# Designing a minibinder for an Actinomadura NIPSNAP family protein

The target is a NIPSNAP family containing protein from Actinomadura, and the sequence used may represent one domain of it.

Target sequence: MTGVLDTVVLPEPTVEMWLRRWRGEYLPGARERGLRFERMWRCYTGPEQVTVYLLWSLQTAYDFYAMRAAAAADPSVTEFWAATDALAHDRERRVLEEVPCPAG

Starting binder, 75 residues: MITSEEEFKEAVKEVSKDLNFDPKDKASIEKATEALKYLKSVLSPELFVKLMSEQLSDPRNKGLRDFLEWVARNS

Predicted starting complex, target first:
Amino acid sequence: MTGVLDTVVLPEPTVEMWLRRWRGEYLPGARERGLRFERMWRCYTGPEQVTVYLLWSLQTAYDFYAMRAAAAADPSVTEFWAATDALAHDRERRVLEEVPCPAG
Amino acid sequence: MITSEEEFKEAVKEVSKDLNFDPKDKASIEKATEALKYLKSVLSPELFVKLMSEQLSDPRNKGLRDFLEWVARNS
């Protein structure tokens, strides 16, 4: 299993608006391309600053990079990330490979 | 299709040899895109995972790493 972790550092007043835009503008297209949304967290990380963490999954990193052509062809993807960059202090995306944890 | 560890490491090394990724340089984006297309065509999904987990930490592969990070960030 491959994880994709988004970290978005936002001014606190913008968080609720950003979450609404993410849900309405990015999430449906991402699911159609094969990203499975798993979980979201939020945490205060500085003065009037909230970091949002979003975890996605898919079977392999190969599958993630295979969707690049579809993402590049969808102007809503570019528009969403540009709008996010206009609000956010910083953002990062990591493609992660699962390290199996002994269940016991 | 690449099946041996030696072939895998050599393919990654060859792709990275002259790969200097600059997101402001259209020619460098095109070169990196062709490199990724090639790697997807010759690596099994399993070896592609090894690329991501094992090969991108090598400084000689910095251009490929930077490009893959840029792709992820903008997808």
């Amino acid at each position: 299993m491959t994880g994709v972790l988004d970290t978005v550092v936002l001014p606190e007043p913008t968080v609720e608006m950003w979450l609404r835009r993410w849900r309405g503008e990015y999430l449906p297209g991402a699911r159609e391309r094969g990203l499975r949304f798993e979980r979201m967290w939020r945490c205060y990380t500085g003065p009037e600053q909230v970091t949002v963490y979003l975890l996605w999954s898919l079977q392999t990193a190969y599958d993630f990079y295979a969707m690049r052509a579809a993402a590049a062809a969808d102007p809503s993807v570019t528009e969403f990330w540009a709008a996010t960059d206009a609000l956010a202090h910083d953002r990062e995306r990591r493609v992660l490979e699962e390290v199996p944890c002994p269940a016991g | 299709m690449i099946t041996s560890e030696e072939e895998f490491k050599e393919a990654v090394k060859e792709v990275s040899k002259d790969l200097n990724f600059d997101p402001k340089d259209k020619a460098s984006i095109e070169k990196a895109t062709e490199a990724l297309k090639y790697l997807k065509s010759v690596l099994s999904p399993e070896l592609f995972v090894k690329l991501m987990s094992e090969q991108l930490s090598d400084p000689r592969n910095k251009g490929l790493r930077d490009f893959l990070e840029w792709v992820a960030r903008n997808s």

The target's site is mostly helical. It offers the aromatic rings of Y62 and Y65, several alanines, and the charges of R68 and D85, while strands contribute R91 and R93. All structures and outcomes here come from a structure prediction model rather than measurement, so real binding may differ.

## 1. What does T33V do?

T33, in the binder's second helix, has no steady contact with the target. The substitution is computed to be strongly unfavorable, leaving no reliable binding pose. Valine replaces a hydroxyl with a methyl group, but the contacts do not explain why that matters.

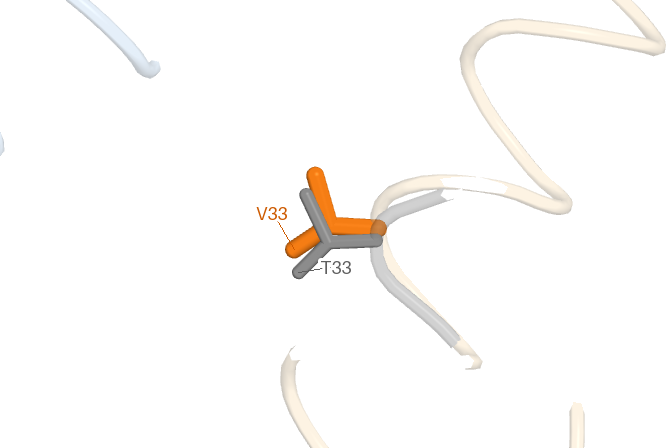
T33V is overlaid on the earlier pose with no target residue near enough to draw; close-ups show old side chains in gray, new ones in orange and target residues in blue. Only one of the repeated predictions is pictured each time, with dashes for its possible hydrogen bonds; a bond that most other predictions lack is treated as absent in the text.

## 2. How do F48L and A72I fare?

Binder F48, in the third helix, rests against target A61, Y62 and Y65. Binder A72, in the fourth, touches target F64 and R93 and hydrogen-bonds to R93 through its backbone. This candidate badly underperforms in silico and cannot be placed with confidence. Losing a broad ring, crowding the alanine's space, or both may be responsible.

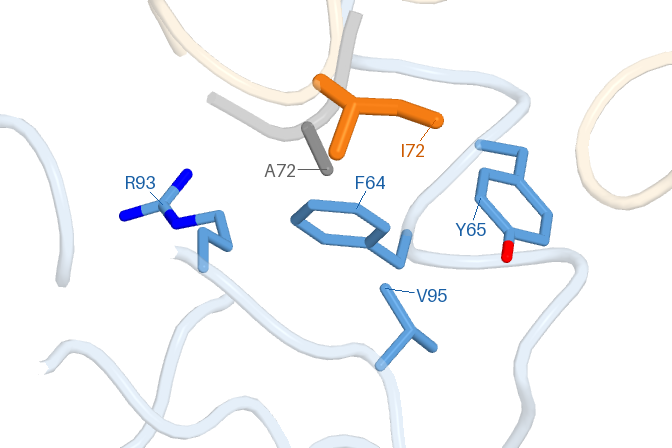
A72I is shown with target F64, Y65, R93 and V95.

## 3. What is the effect of P45K?

P45, in the binder's third helix, lies against target Y62. The substitution is predicted to boost binding and is carried forward. Lysine keeps that contact and adds a salt bridge to target D63, although binder R73 loses a hydrogen bond to the backbone of target R91. Its long chain and positive tip probably suit a ring with an acidic neighbor.

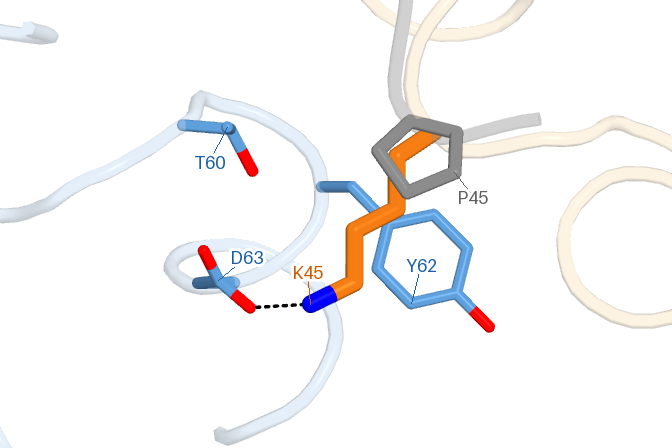
P45K appears with target T60, Y62 and D63.

## 4. What happens with L43Y and L68V?

Binder L43, in a loop, grazes target Y62, while L68, in the fourth helix, meets target Y65 through packing and a backbone hydrogen bond. The pair is expected to hurt greatly compared with the best design so far. No dependable pose emerges. Valine may be too short to cover Y65, or the tyrosine too bulky for the loop.

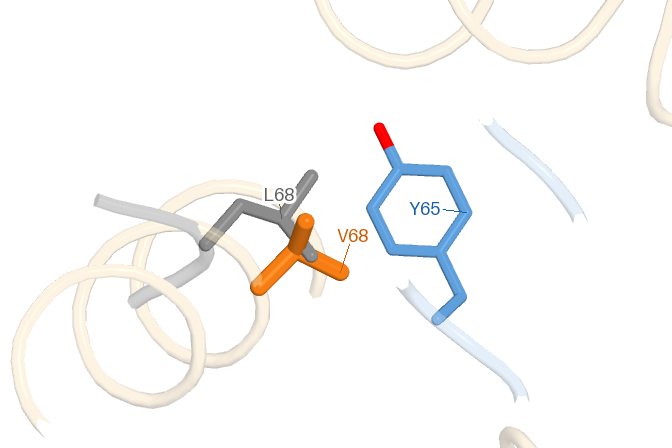
L68V is drawn beside target Y65.

## 5. Do F48M and V71E change binding?

Binder F48 contacts target A61, Y62 and Y65, and V71, in the fourth helix, contacts target Y65 and R68. Together the substitutions are predicted to diminish binding sharply, and the pose becomes uncertain. Both alter nonpolar packing around Y65, and any attraction between glutamate and R68 may not repay the cost of burying a charge.

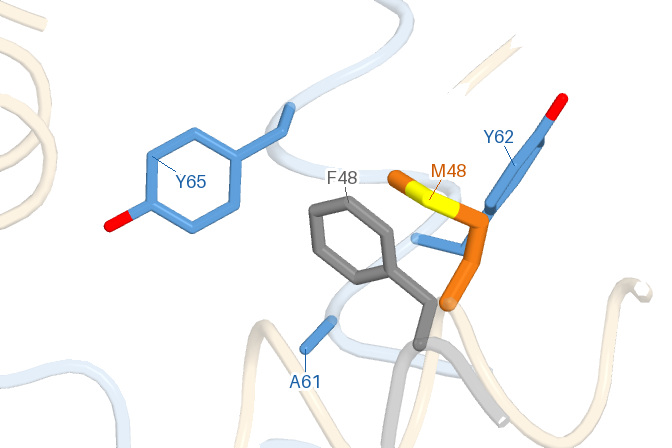
F48M is overlaid on the earlier pose with target A61, Y62 and Y65.

## 6. What does S75Y do at the binder's end?

S75 hydrogen-bonds to target R68 and, through its backbone, to target Y26 and R33. The substitution is expected to reduce affinity severely, and the model finds no convincing placement. A large ring may keep the chain end from settling among these polar groups.

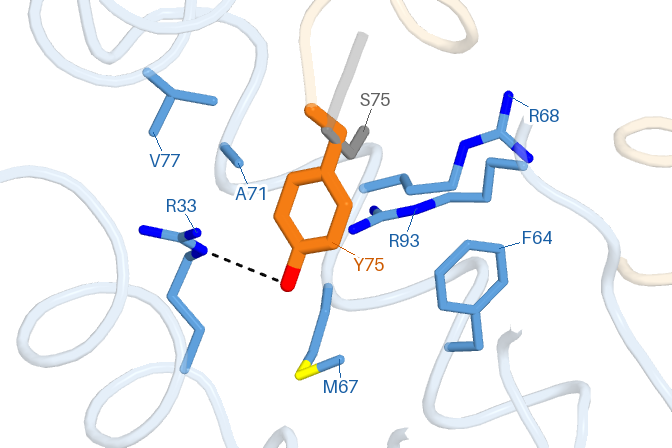
S75Y is shown among target R33, F64, M67, R68, A71, V77 and R93.

## 7. How do L36Y and R73Y compare?

Binder L36, in the second helix, only brushes target Y65. Binder R73, in the fourth, forms a salt bridge with target D85 and, despite their like charges, lies against target R91, bonding to it through the backbone. The candidate underperforms in silico by a wide margin.

Y36 packs against Y65 and hydrogen-bonds to its backbone, while Y73 keeps the R91 contacts but loses the salt bridge. Binder K40 also loses hydrogen bonds to target Y62 and Y65, and binder M52 leaves target V95. These losses probably outweigh the gains.

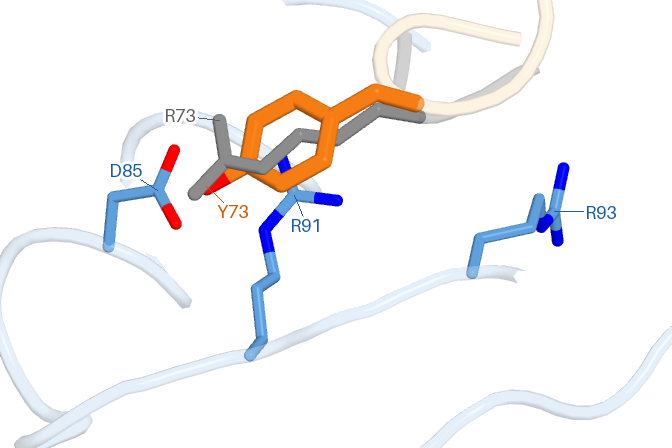
R73Y appears with target D85, R91 and R93.

## 8. What follows from L43I and R73A?

Binder L43 lightly touches target Y62, and R73 engages target D85 and R91. The combination is computed to be highly unfavorable, with no trustworthy pose. Alanine cannot pair with D85, a plausible cause, though isoleucine's branching could also disturb the loop.

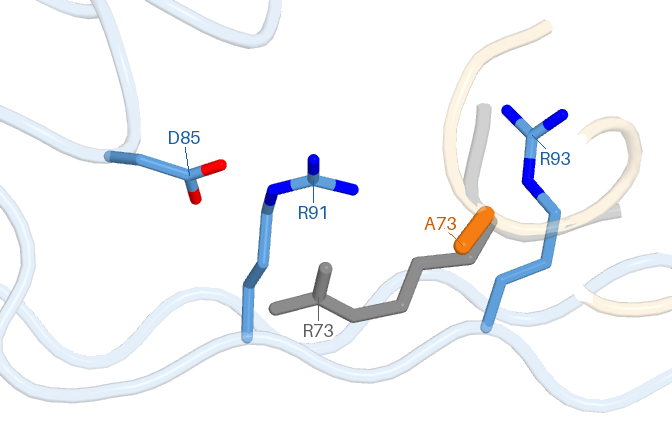
R73A is drawn with target D85, R91 and R93.

## 9. How does V71Y fare?

Binder V71 sits against target Y65 and R68. Tyrosine here is expected to hurt considerably, and the binder's placement becomes unreliable. The space between those side chains probably fits a compact residue better than a long ring.

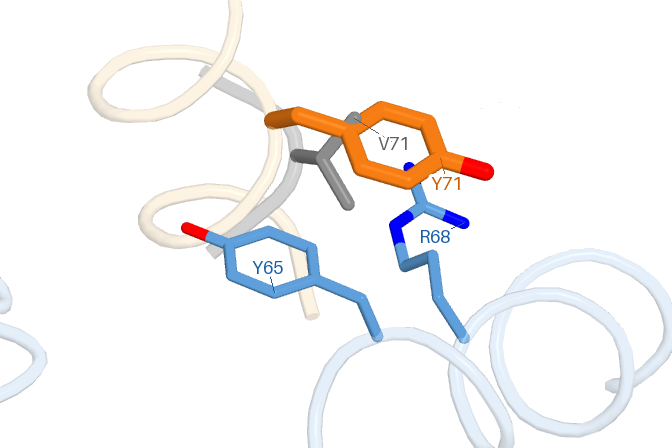
V71Y is shown beside target Y65 and R68.

## 10. Does N20S matter?

N20 lies in a binder loop without lasting target contact. The substitution is predicted to diminish binding greatly.

Serine makes no steady contact either, but the interface changes elsewhere. Binder K45 and V49 reach target T60, and R73 regains its bond to the backbone of target R91. Binder K40 loses its packing against target Y62 and its bond to the Y65 backbone, and M52 comes off Y65. A looser hold on these tyrosines may be the cost, though how the loop causes it is unclear.

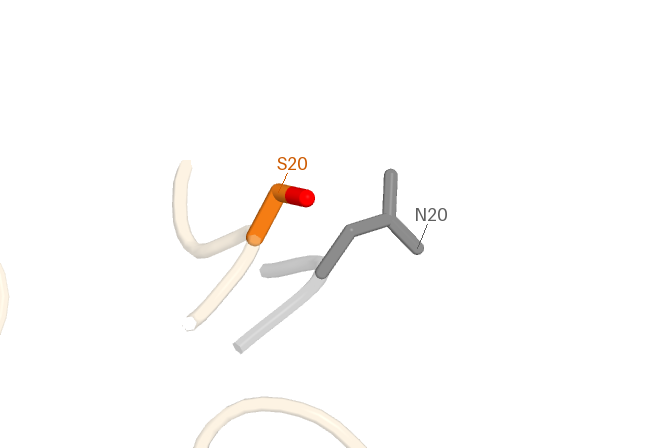
N20S is shown with no target residue close enough to draw.

## 11. What do L36F, L68W and A72I do together?

Binder L36 skims target Y65, L68 packs and hydrogen-bonds there, and A72 meets target F64 and R93. The trio is computed to be very unfavorable and yields no credible pose. All three side chains grow, so crowding is plausible, but none can be singled out.

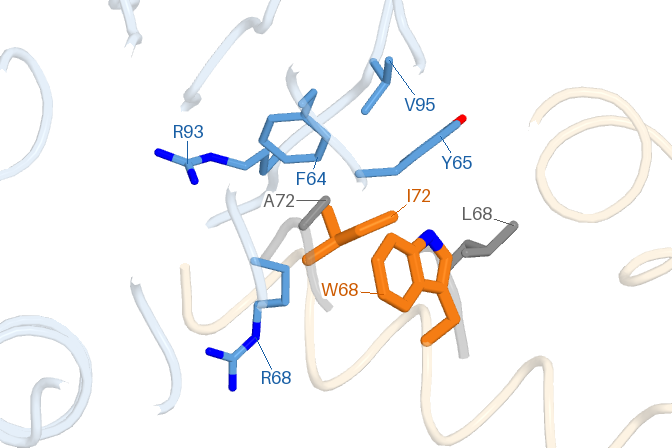
A72I and L68W appear with target F64, Y65, R68, R93 and V95.

## 12. How does the fourth helix respond to E69F, V71M and R73K?

Binder E69 and R73 form salt bridges with target R94 and D85, respectively, while V71 touches target Y65 and R68. Affinity is expected to be much reduced, and no pose is well supported. Removing one charge, shortening another's reach and enlarging the valine could each contribute.

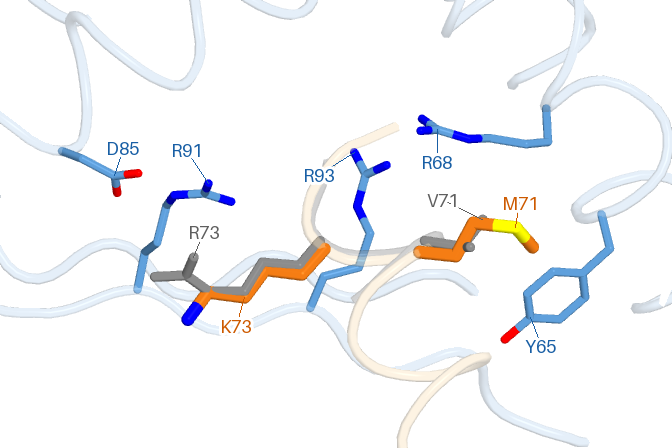
R73K and V71M are drawn with target Y65, R68, D85, R91 and R93.

## 13. What comes of L43M and E69Q?

Binder L43 has marginal contact with target Y62, and E69 pairs with target R94. In silico, this candidate falls far below the best design so far.

Neither new residue holds a steady contact. Binder V49 gains target T60, but F48 loses target A61 and Y65, and K40 loses its backbone bond to target Y62. The missing salt bridge and reduced aromatic packing may both matter.

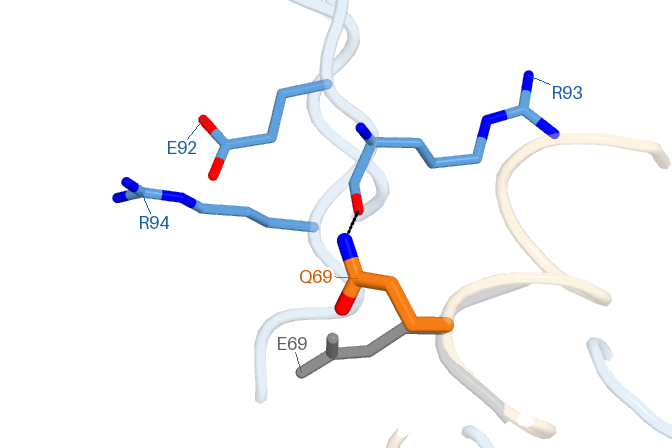
E69Q is shown with target E92, R93 and R94.

## 14. What is the effect of K45F, N74H and S75Y?

Binder K45 engages target Y62 and D63. In the tail, N74 and S75 hydrogen-bond to target R68, and S75 also to Y26 and R33. The set is expected to hurt badly, leaving the pose unresolved. Phenylalanine cannot keep the D63 salt bridge, and S75Y is already unfavorable alone, so little can be inferred about histidine.

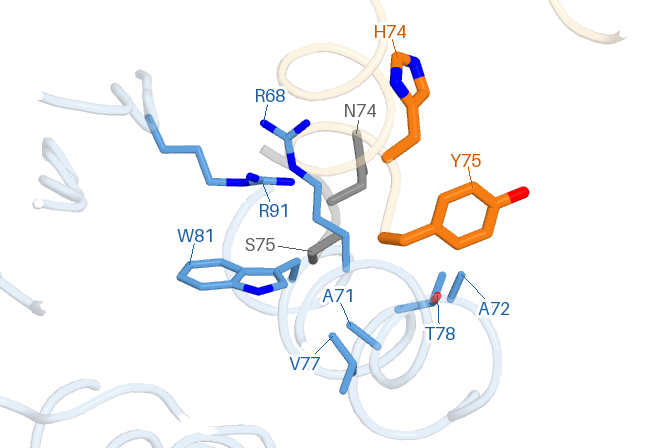
S75Y and N74H appear with target R68, A71, A72, V77, T78, W81 and R91.

## 15. What happens with T33V and N61Y?

Neither binder T33 nor the loop residue N61 touches the target steadily. The pair is expected to enhance affinity, and both substitutions join P45K in the best design so far.

The pose shifts, and V33 settles against target A72 and A73, while Y61 has no stable contact. Binder L36 gains target A69, V49 gains target Y62, and K40 trades its Y62 and Y65 contacts for target A66. Covering these alanines with nonpolar groups plausibly helps. Yet T33V alone is unfavorable in the starting design, so its value seems to depend on N61Y, P45K or both.

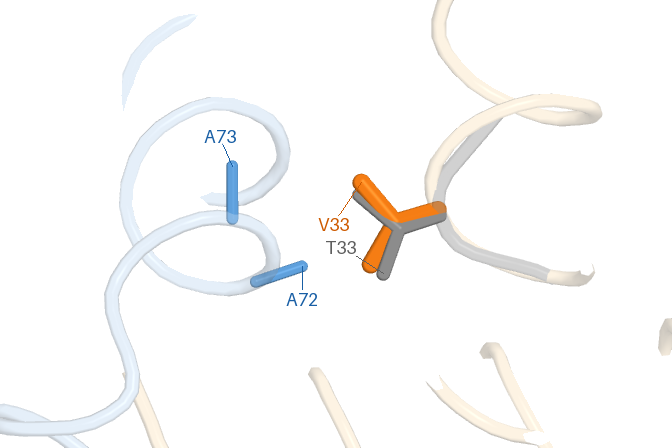
T33V is shown with target A72 and A73, with the old binder overlaid on the new pose.

## 16. How do K37V, V49T and S53T fare?

Binder K37, in the second helix, just reaches target A73. In the third helix, V49 contacts target Y62 and Y65, and S53 contacts Y65. These substitutions are predicted to diminish binding substantially.

Both threonines touch Y65, but position 49 loses Y62, V37 has no steady contact, and binder A72 separates from target R68. A hydroxyl at position 49 may suit the aromatic patch poorly, although its effect is not isolated.

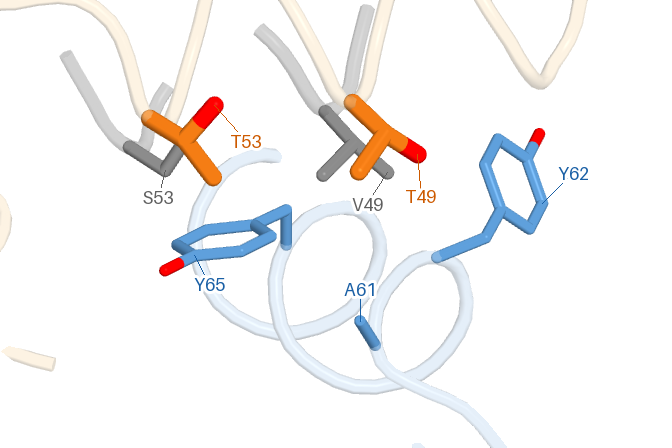
V49T and S53T are drawn with target A61, Y62 and Y65.

## 17. Do K9E, Q55P and S57E change binding?

Binder K9, in the first helix, and the loop residues Q55 and S57 all lack steady target contacts. The candidate outperforms the best design so far in silico, and all three substitutions are kept. The new residues also stay off the interface, so contacts offer no explanation. Proline might stiffen the loop, and added negative charge might complement the site's arginines.

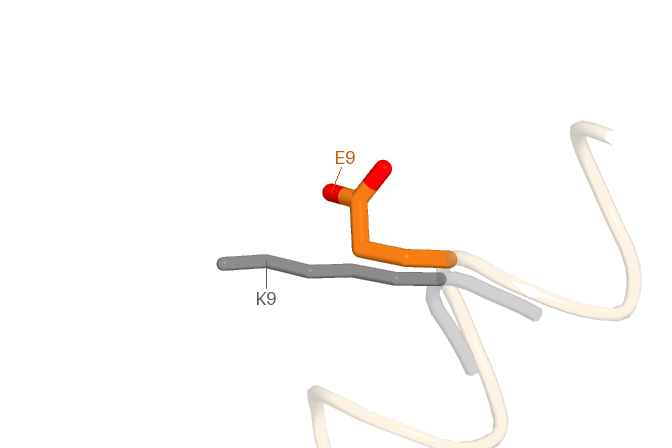
K9E is shown with no target residue near enough to draw.

## 18. What do K45I and F48Q do?

Binder K45 now rests on target Y62, and F48 on both Y62 and Y65. The pair is computed to be strongly unfavorable, without a reliable pose. Polar glutamine probably replaces the phenyl ring poorly, though isoleucine may contribute too.

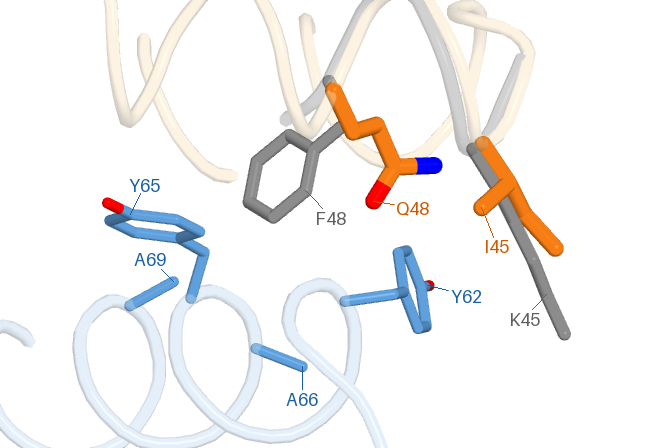
F48Q and K45I are overlaid on the earlier pose with target Y62, Y65, A66 and A69.

## Which design comes out best?

Candidate 17, carrying K9E, T33V, P45K, Q55P, S57E and N61Y, far outperforms the starting design in silico, and its interface is predicted with confidence.

Final sequence: MITSEEEFEEAVKEVSKDLNFDPKDKASIEKAVEALKYLKSVLSKELFVKLMSEPLEDPRYKGLRDFLEWVARNS

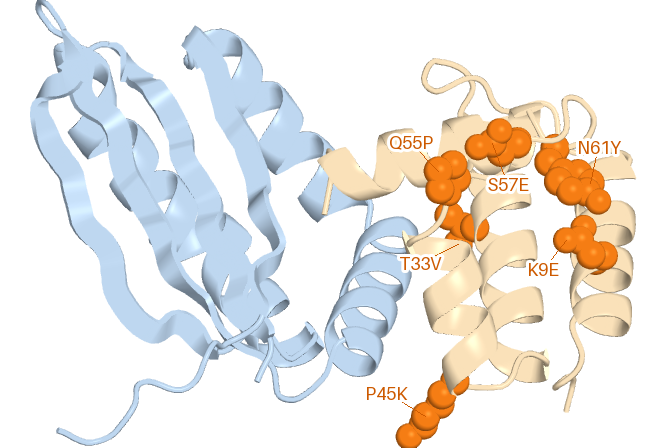
The final complex shows the target in pale blue, the binder in pale orange and the side chains that differ from the start as orange spheres.

## What does this target want from a binder?

The predictions favor largely nonpolar cover for target Y62 and Y65, supplied by binder F48, V49 and M52, with K45 and S53 alongside. In the final pose, binder V33, L36 and K40 cover the target's alanines, compact V71 and A72 fit against target R68, and W70 rests on target T78.

At the polar end, they favor binder R73 paired with target D85, N74 bonded to target R91, and a small S75 whose backbone reaches target Y26 and R93.

The predictions disfavor tyrosine at binder positions 71 and 75, and serine at 20. Replacing F48 or R73, or enlarging A72, also looks risky, although that evidence comes only from combined substitutions. Positions away from the interface can move predicted binding either way, so each substitution is best judged in the design that will carry it.